# Fitting a minibinder to a SnoaL-like domain

The surface this binder covers combines a helix rich in acidic side chains, the edge of a nearby strand and part of the target's N-terminal region. The target is a SnoaL-like domain-containing protein from Flavobacteriales, and the minibinder is 91 residues long.

Target sequence: MKNLVLYGALASAVLMACTSASDEAVPVTSPEDELVMTMTDWVQAYNDRDTATVGKAVVDSILVHAADGRHVWVTREGLNKFLIETPEFSWEPLSIEYAGTREGGREVIALQGQEKRKYPDGRVFDEILAEFFEWKDGRIVEVTQYSRKP

Starting binder sequence: DEFDFEFDLDDLDEDEQRRQFRRLFEYYVRNEARLMRRHGGDPAATRAHIRDDPELSRRRLRAFRLIRQFFRRFGLDYAEQRRRRDEILAR

In silico complex, binder last:
């Protein structure tokens, strides 16, 4: 019997689309869920130092409202350099949720979790973060960051 | 050969819905792990493969959407999703 091969081969969209009349209550092509998945993949790519995936999803320069009150333009090049040169870092999500829209066609993802970093000079960063990522046309354009100590 | 999994979630009681969702989540996790092994454990190569295959990308989005619906329905967060994923992969 080859039933195990059938199960293994068929994590297919057909299985995923077999929900019934409630499909109308939760659209199969929900843009909100697609963006949440994109954000989830972006965080994983960030943790994997995958500069191609990370860089593709940001505009040339993103505005970051840092938890320390500074407003900093972070270029795609600078972000890539951070991913390459920072000895240790991890961003561990606790939640990733669609947080609505803003003016100008922006969609907001609320990312909550913990980021740890060890910089080349030995400084460490270990904070519980809430970050609001603003997306426009499939790319991150602006981030607002709040933090506290673990 | 597509797997045909016929049921109406609204016809299932909560215990059965949870059981079916656990089976779906396990298949999703193991399929992703299998693809990762095909790429020698390289996450970037695995993501590129998924991105460049429209059918695989569509299936993954649909699976993600259903899994996320279940986790919202039953109040489960990403930490719980990660814990369950790690348990599956440790078996």

At the start, binder helix 3 faces the target's Asp48 and Asp50. Helix 4 lies across target residues Asp33 to Asp41, and helix 5 meets the target's strand around Leu94.

All structures and effects on binding here are computed by a predictive model, not measured. Every mutation is in the binder, and each new design is compared with the working design, the best one so far.

## The N-terminal loop and helices 3 and 4

How is binding affected by Asp4→Leu, in the binder's N-terminal loop?

Result: It isn't, really, according to the prediction. The binder moves somewhat, but neither the acidic side chain nor its hydrophobic replacement keeps in touch with the target. The starting sequence remains the working design.

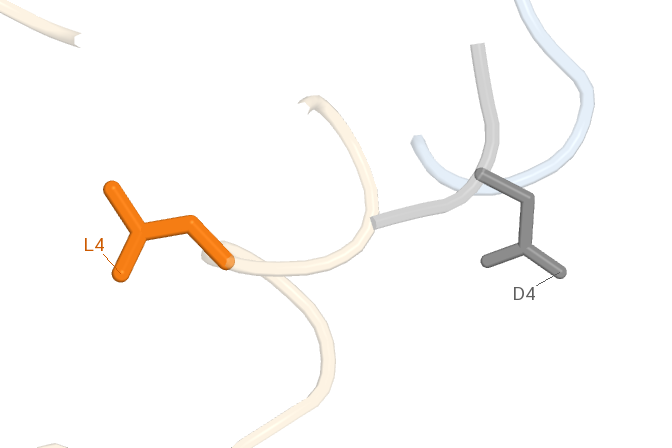
Asp4→Leu, with no target residue near enough to draw; close-ups show the old side chain in gray, the new one in orange and target residues in blue. In every panel, a dashed line is a polar contact in that particular model; some don't hold up in repeat predictions, and the text doesn't count them.

Should I expect Arg47→Lys/Arg60→Ala, in helices 3 and 4, to leave binding intact or change it?

Result: Expect a large change for the worse, so the pair is dropped. In the working design, Arg47 forms salt bridges with target Asp48 and Asp50, while Arg60 pairs with target Asp41 and rests against Met37. The variant cannot be placed reliably. Lysine lacks arginine's broad hydrogen-bonding tip and alanine lacks its charge and reach, so either mutation could be responsible.

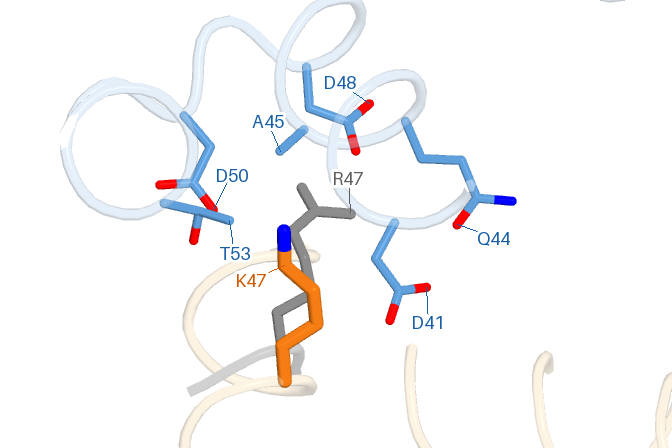
Arg47→Lys, overlaid on the earlier pose near target Ala45, Asp48 and Asp50.

What happens to binding in the Arg47→Trp/Gln69→Trp variant, again in helices 3 and 4?

Result: It likely goes down sharply, and the pair is discarded. No dependable binding position emerges. Tryptophan cannot supply Arg47's salt bridges, whereas Gln69 has no regular target contact to lose. That points toward position 47, although the added bulk at 69 may also matter.

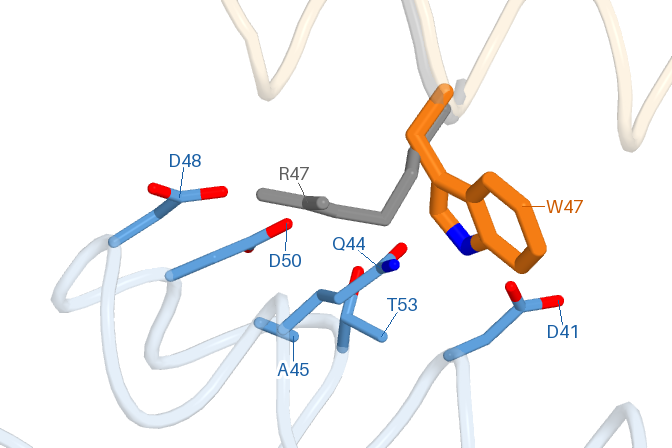
Arg47→Trp, overlaid on the earlier pose near target Ala45, Asp48 and Asp50.

Does the binder bind better with Asp4→Trp/Arg72→Tyr, in the loop and helix 4?

Result: No, it is predicted to bind much worse, so neither mutation stays. The model finds no trustworthy arrangement of the complex. Neither original residue holds a consistent contact with the target, which leaves the loss unexplained.

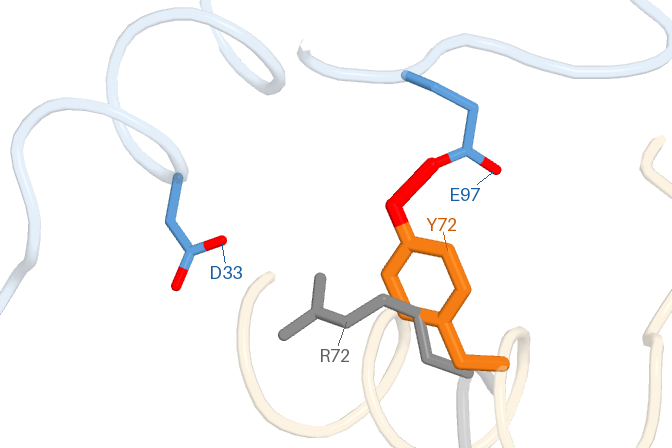
Arg72→Tyr, shown with target Asp33 and Glu97.

## Helices 1, 2 and 4

How is binding affected by Phe7→Leu/His39→Leu, in helices 1 and 2?

Result: Positively, in the prediction, and both mutations enter the working design. The binder settles into a new position, yet neither site engages the target before or after. Leucine suits helices and may improve the binder's own packing, but this is an inference, and neither mutation can be credited alone.

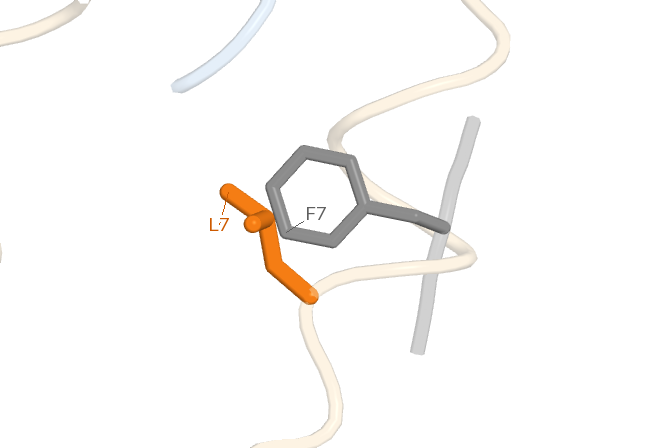
Phe7→Leu, with no target residue close enough to appear.

Should I expect Arg62→Trp, in helix 4, to leave binding intact or change it?

Result: Expect a change for the worse, so Arg62 stays. The arginine lies against target Cys18, while the tryptophan meets target Val26 in an altered pose. A ring against valine is a reasonable hydrophobic match, so the new contact does not explain the decline.

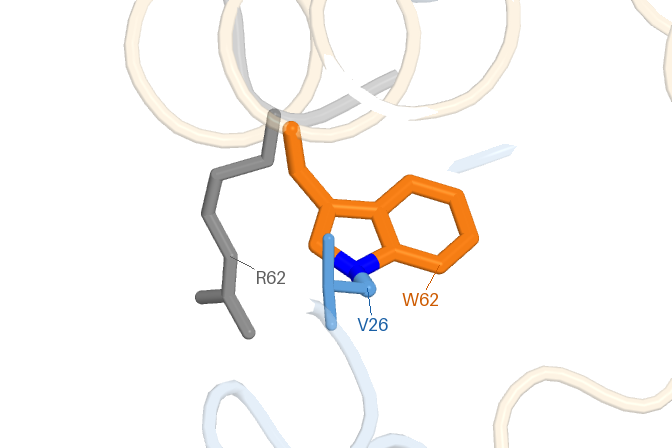
Arg62→Trp beside target Val26, with the old binder overlaid on the new pose.

What happens to binding in the Asp4→Glu/Arg62→Leu variant, in the loop and helix 4?

Result: It likely goes down, and the pair is set aside. Position 4 keeps its charge and stays clear of the target. Position 62 trades target Cys18 for Val28 as the binder moves. The decline resembles that with Trp62, though Glu4 may share the blame.

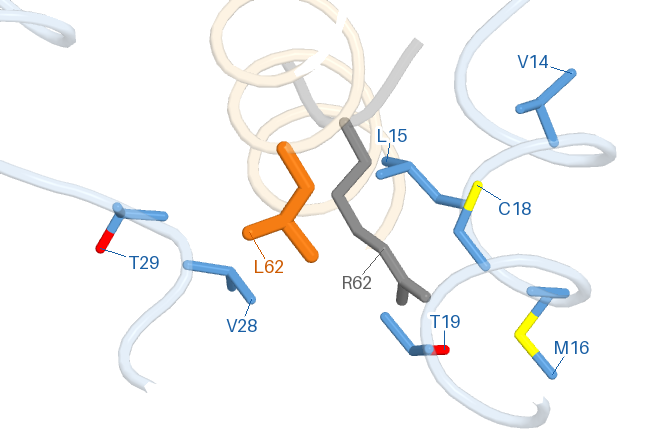
Arg62→Leu among target residues including Cys18, Val28 and Thr29.

## The Asp48–Asp50 patch and helix 2

Does the binder bind better with Arg47→Met, in helix 3?

Result: No, predicted binding is much worse, and the mutation is rejected. Arg47 lies against target Ala45 and Asp48 and bridges to Asp48 and Asp50. Methionine is also long and flexible, but uncharged. It ends up by target Asp41, and binder Ala44 loses touch with target Asp50. Length alone appears insufficient for this acidic patch.

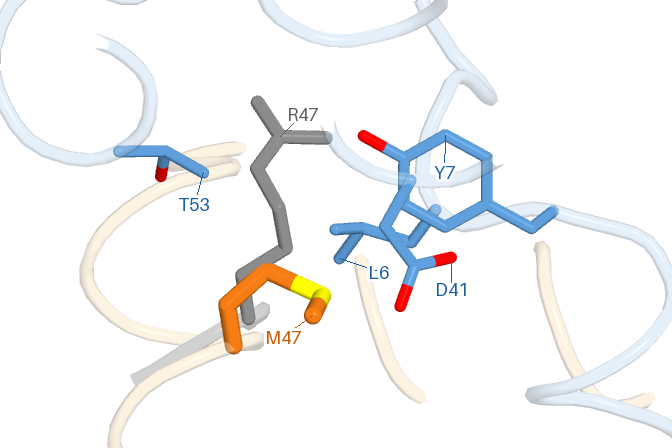
Arg47→Met with target Leu6, Tyr7, Asp41 and Thr53, the old binder overlaid on the new pose.

How is binding affected by Arg47→Ala at the same site?

Result: Very negatively, by prediction, so Arg47 is retained. Alanine offers neither charge nor reach toward the target's aspartates, and the complex has no reliable placement. Together with the methionine design, this suggests that Arg47's salt bridges anchor helix 3.

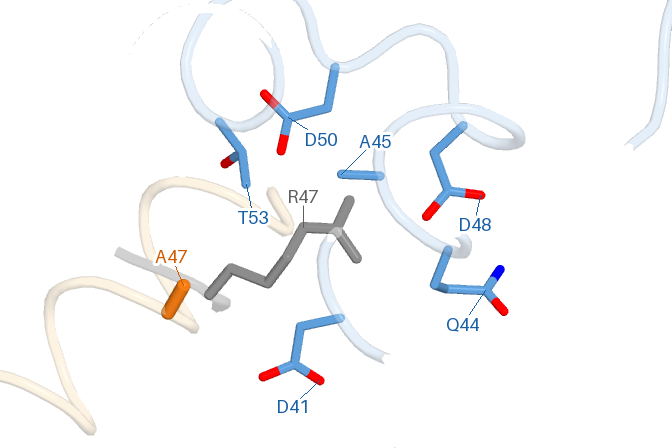
Arg47→Ala, overlaid on the earlier pose near target Ala45, Asp48 and Asp50.

Should I expect Asn31→Ala, in helix 2, to leave binding intact or change it?

Result: Expect a change for the better, and Ala31 joins the working design. Neither side chain makes lasting contact with the target. As the binder readjusts, however, its Arg72 gains a salt bridge to target Glu97, and its Tyr78 forms a backbone hydrogen bond with target Leu94. Alanine favors helices more than asparagine does, so it may help indirectly by steadying the fold.

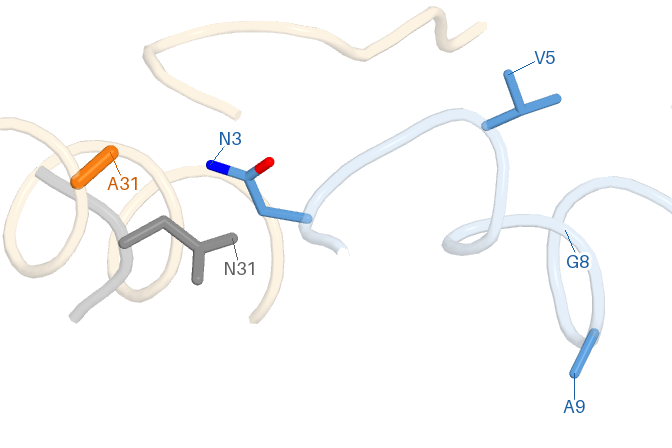
Asn31→Ala, shown with target Asn3, Val5, Gly8 and Ala9.

What happens to binding in the Leu24→Val/Ala44→Leu variant, in helices 2 and 3?

Result: It likely goes down, and the working design stands. Position 24 has no regular target contact in either design, and position 44 touches target Asp50 in both, but the binder sits quite differently. Leucine may crowd the aspartate, or the branched valine may weaken helix 2. This design cannot separate those possibilities.

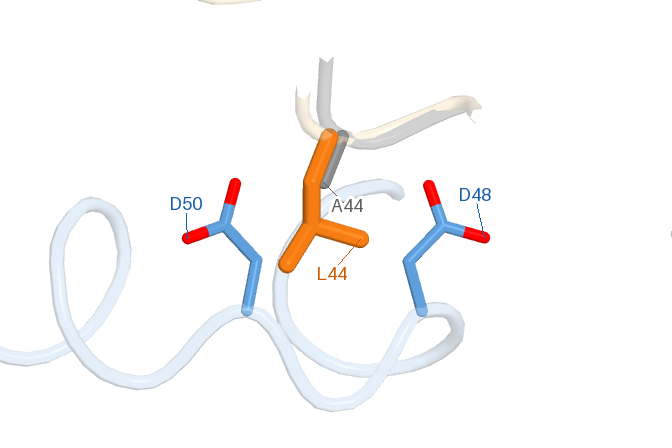
Ala44→Leu beside target Asp48 and Asp50, with the old binder overlaid on the new pose.

## The target's strand

Does the binder bind better with Tyr78→Leu, in helix 5?

Result: Yes, it is predicted to bind better, and Leu78 is carried forward. Tyrosine's hydrogen bond to target Thr40 disappears. Leucine still covers target Pro93, Leu94, Ser95 and Ile96 and keeps the backbone hydrogen bond to Leu94, while binder Arg82 now nestles against target Glu92 and Pro93. The smaller side chain probably lets helix 5 fit the strand more snugly.

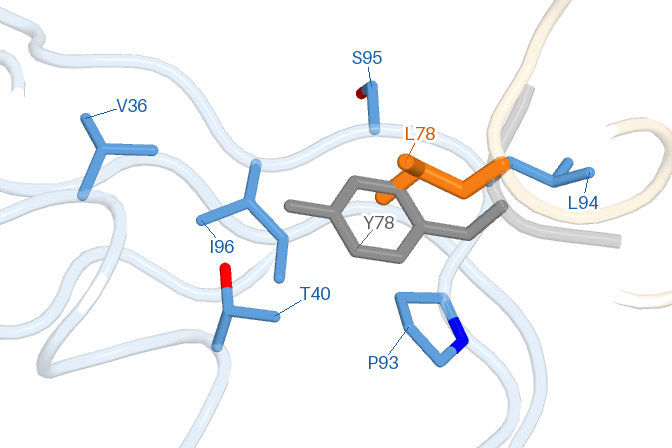
Tyr78→Leu with target Thr40 and the strand from Pro93 to Ile96.

How is binding affected by Arg65→Asn/Leu78→Phe, in helices 4 and 5?

Result: Very negatively, the model predicts, so both are dropped. Asn65 still touches target Asp33, but without arginine's complementary charge. Phe78 covers the strand and reaches target Thr40, yet loses the backbone hydrogen bond to Leu94. Binder Arg82 no longer rests on target Glu92 and Pro93, and binder Arg23 leaves target Tyr7. This fits a preference for a smaller residue at 78, though Asn65 could also cause the decline.

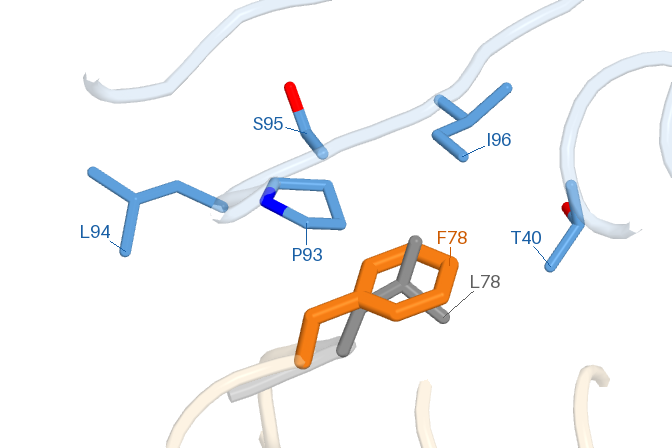
Leu78→Phe with target Thr40 and the strand from Pro93 to Ile96.

## Around the rim

Should I expect Arg62→Tyr, in helix 4, to leave binding intact or change it?

Result: Expect it to stay about intact; with no gain, Arg62 remains. The arginine now only grazes target Thr29, and tyrosine finds no regular partner. Binder Gln20 and Arg23 slip away from target Leu10 and Tyr7 at little apparent cost. Since the working design has changed since the tryptophan and leucine designs, the different outcome may reflect the setting as well as the side chain.

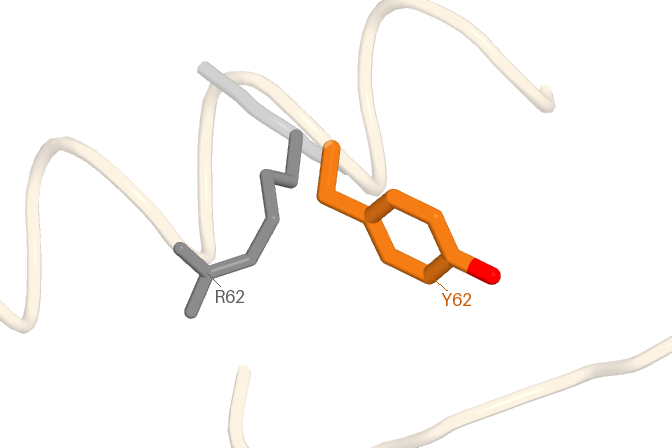
Arg62→Tyr, with no target residue within drawing distance.

What happens to binding in the Arg51→Glu variant, in helix 3?

Result: It likely falls a long way, and the mutation is discarded. Arg51 sits near the like-charged target Lys56, and glutamate turns that pairing into a salt bridge. The binder also moves and loses its contacts with target Leu10 and Tyr7, but the Tyr62 design tolerates those losses. One possible explanation is that the wider patch, with target Asp48 and Asp50, repels an added negative charge.

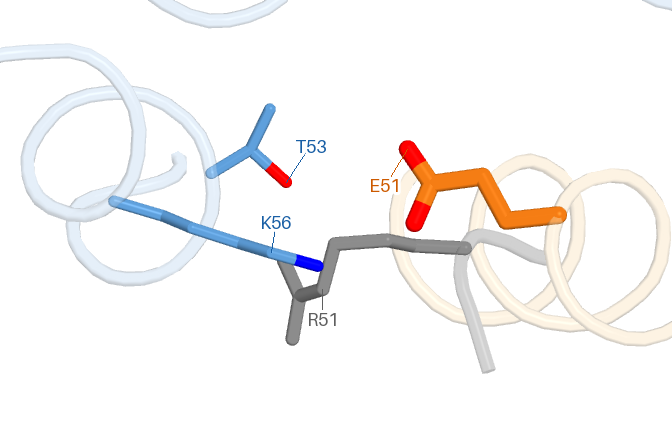
Arg51→Glu, shown with target Thr53 and Lys56.

Does the binder bind better with Arg23→Gln, in helix 2?

Result: No, predicted binding is about the same, and Arg23 is kept. The arginine lies against target Tyr7 and hydrogen-bonds to it, whereas the shorter glutamine does neither. Binder Gln20 also loses target Leu10. These contacts with the target's N-terminal region appear dispensable.

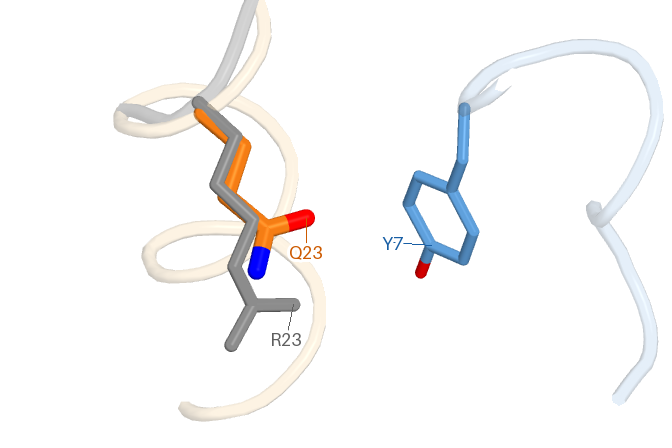
Arg23→Gln beside target Tyr7, with the old binder overlaid on the new pose.

## The whole interface

The best design carries Phe7→Leu/Asn31→Ala/His39→Leu/Tyr78→Leu. It is predicted to bind far better than the starting design, and its interface is modelled with confidence.

Final binder sequence: DEFDFELDLDDLDEDEQRRQFRRLFEYYVRAEARLMRRLGGDPAATRAHIRDDPELSRRRLRAFRLIRQFFRRFGLDLAEQRRRRDEILAR

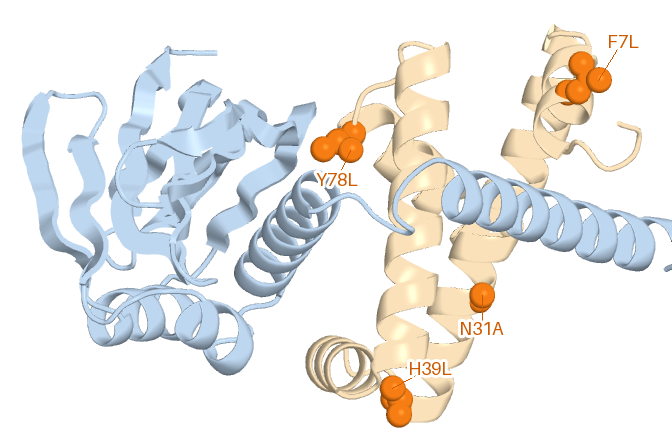
The final complex, with the target in pale blue, the binder in pale orange and the side chains that differ from the start as orange spheres.

The predictions favor positive charge facing this target's acidic residues. The clearest case is binder Arg47, which bridges target Asp48 and Asp50. Binder Arg60 also pairs with target Asp41, Arg68 and Arg72 with Glu97, and Arg82 with Glu92, although none of these is tested alone.

Hydrophobic side chains fill in between the charges. Binder Leu61 and Phe64 cover the area around target Met37. At binder position 78, leucine is favored over tyrosine against the strand from Pro93 to Ile96, with a backbone hydrogen bond to Leu94. Away from steady target contact, the predictions favor the helix-friendly Ala31 and the Leu7/Leu39 pair.

They argue against removing Arg47's charge or making position 51 acidic, even to gain a salt bridge. Hydrophobic or aromatic replacements at 62 bring no predicted benefit, and contacts with target Tyr7 and Leu10 seem to add little. The predictions favor preserving the hold on the acidic patch and the close fit along the strand.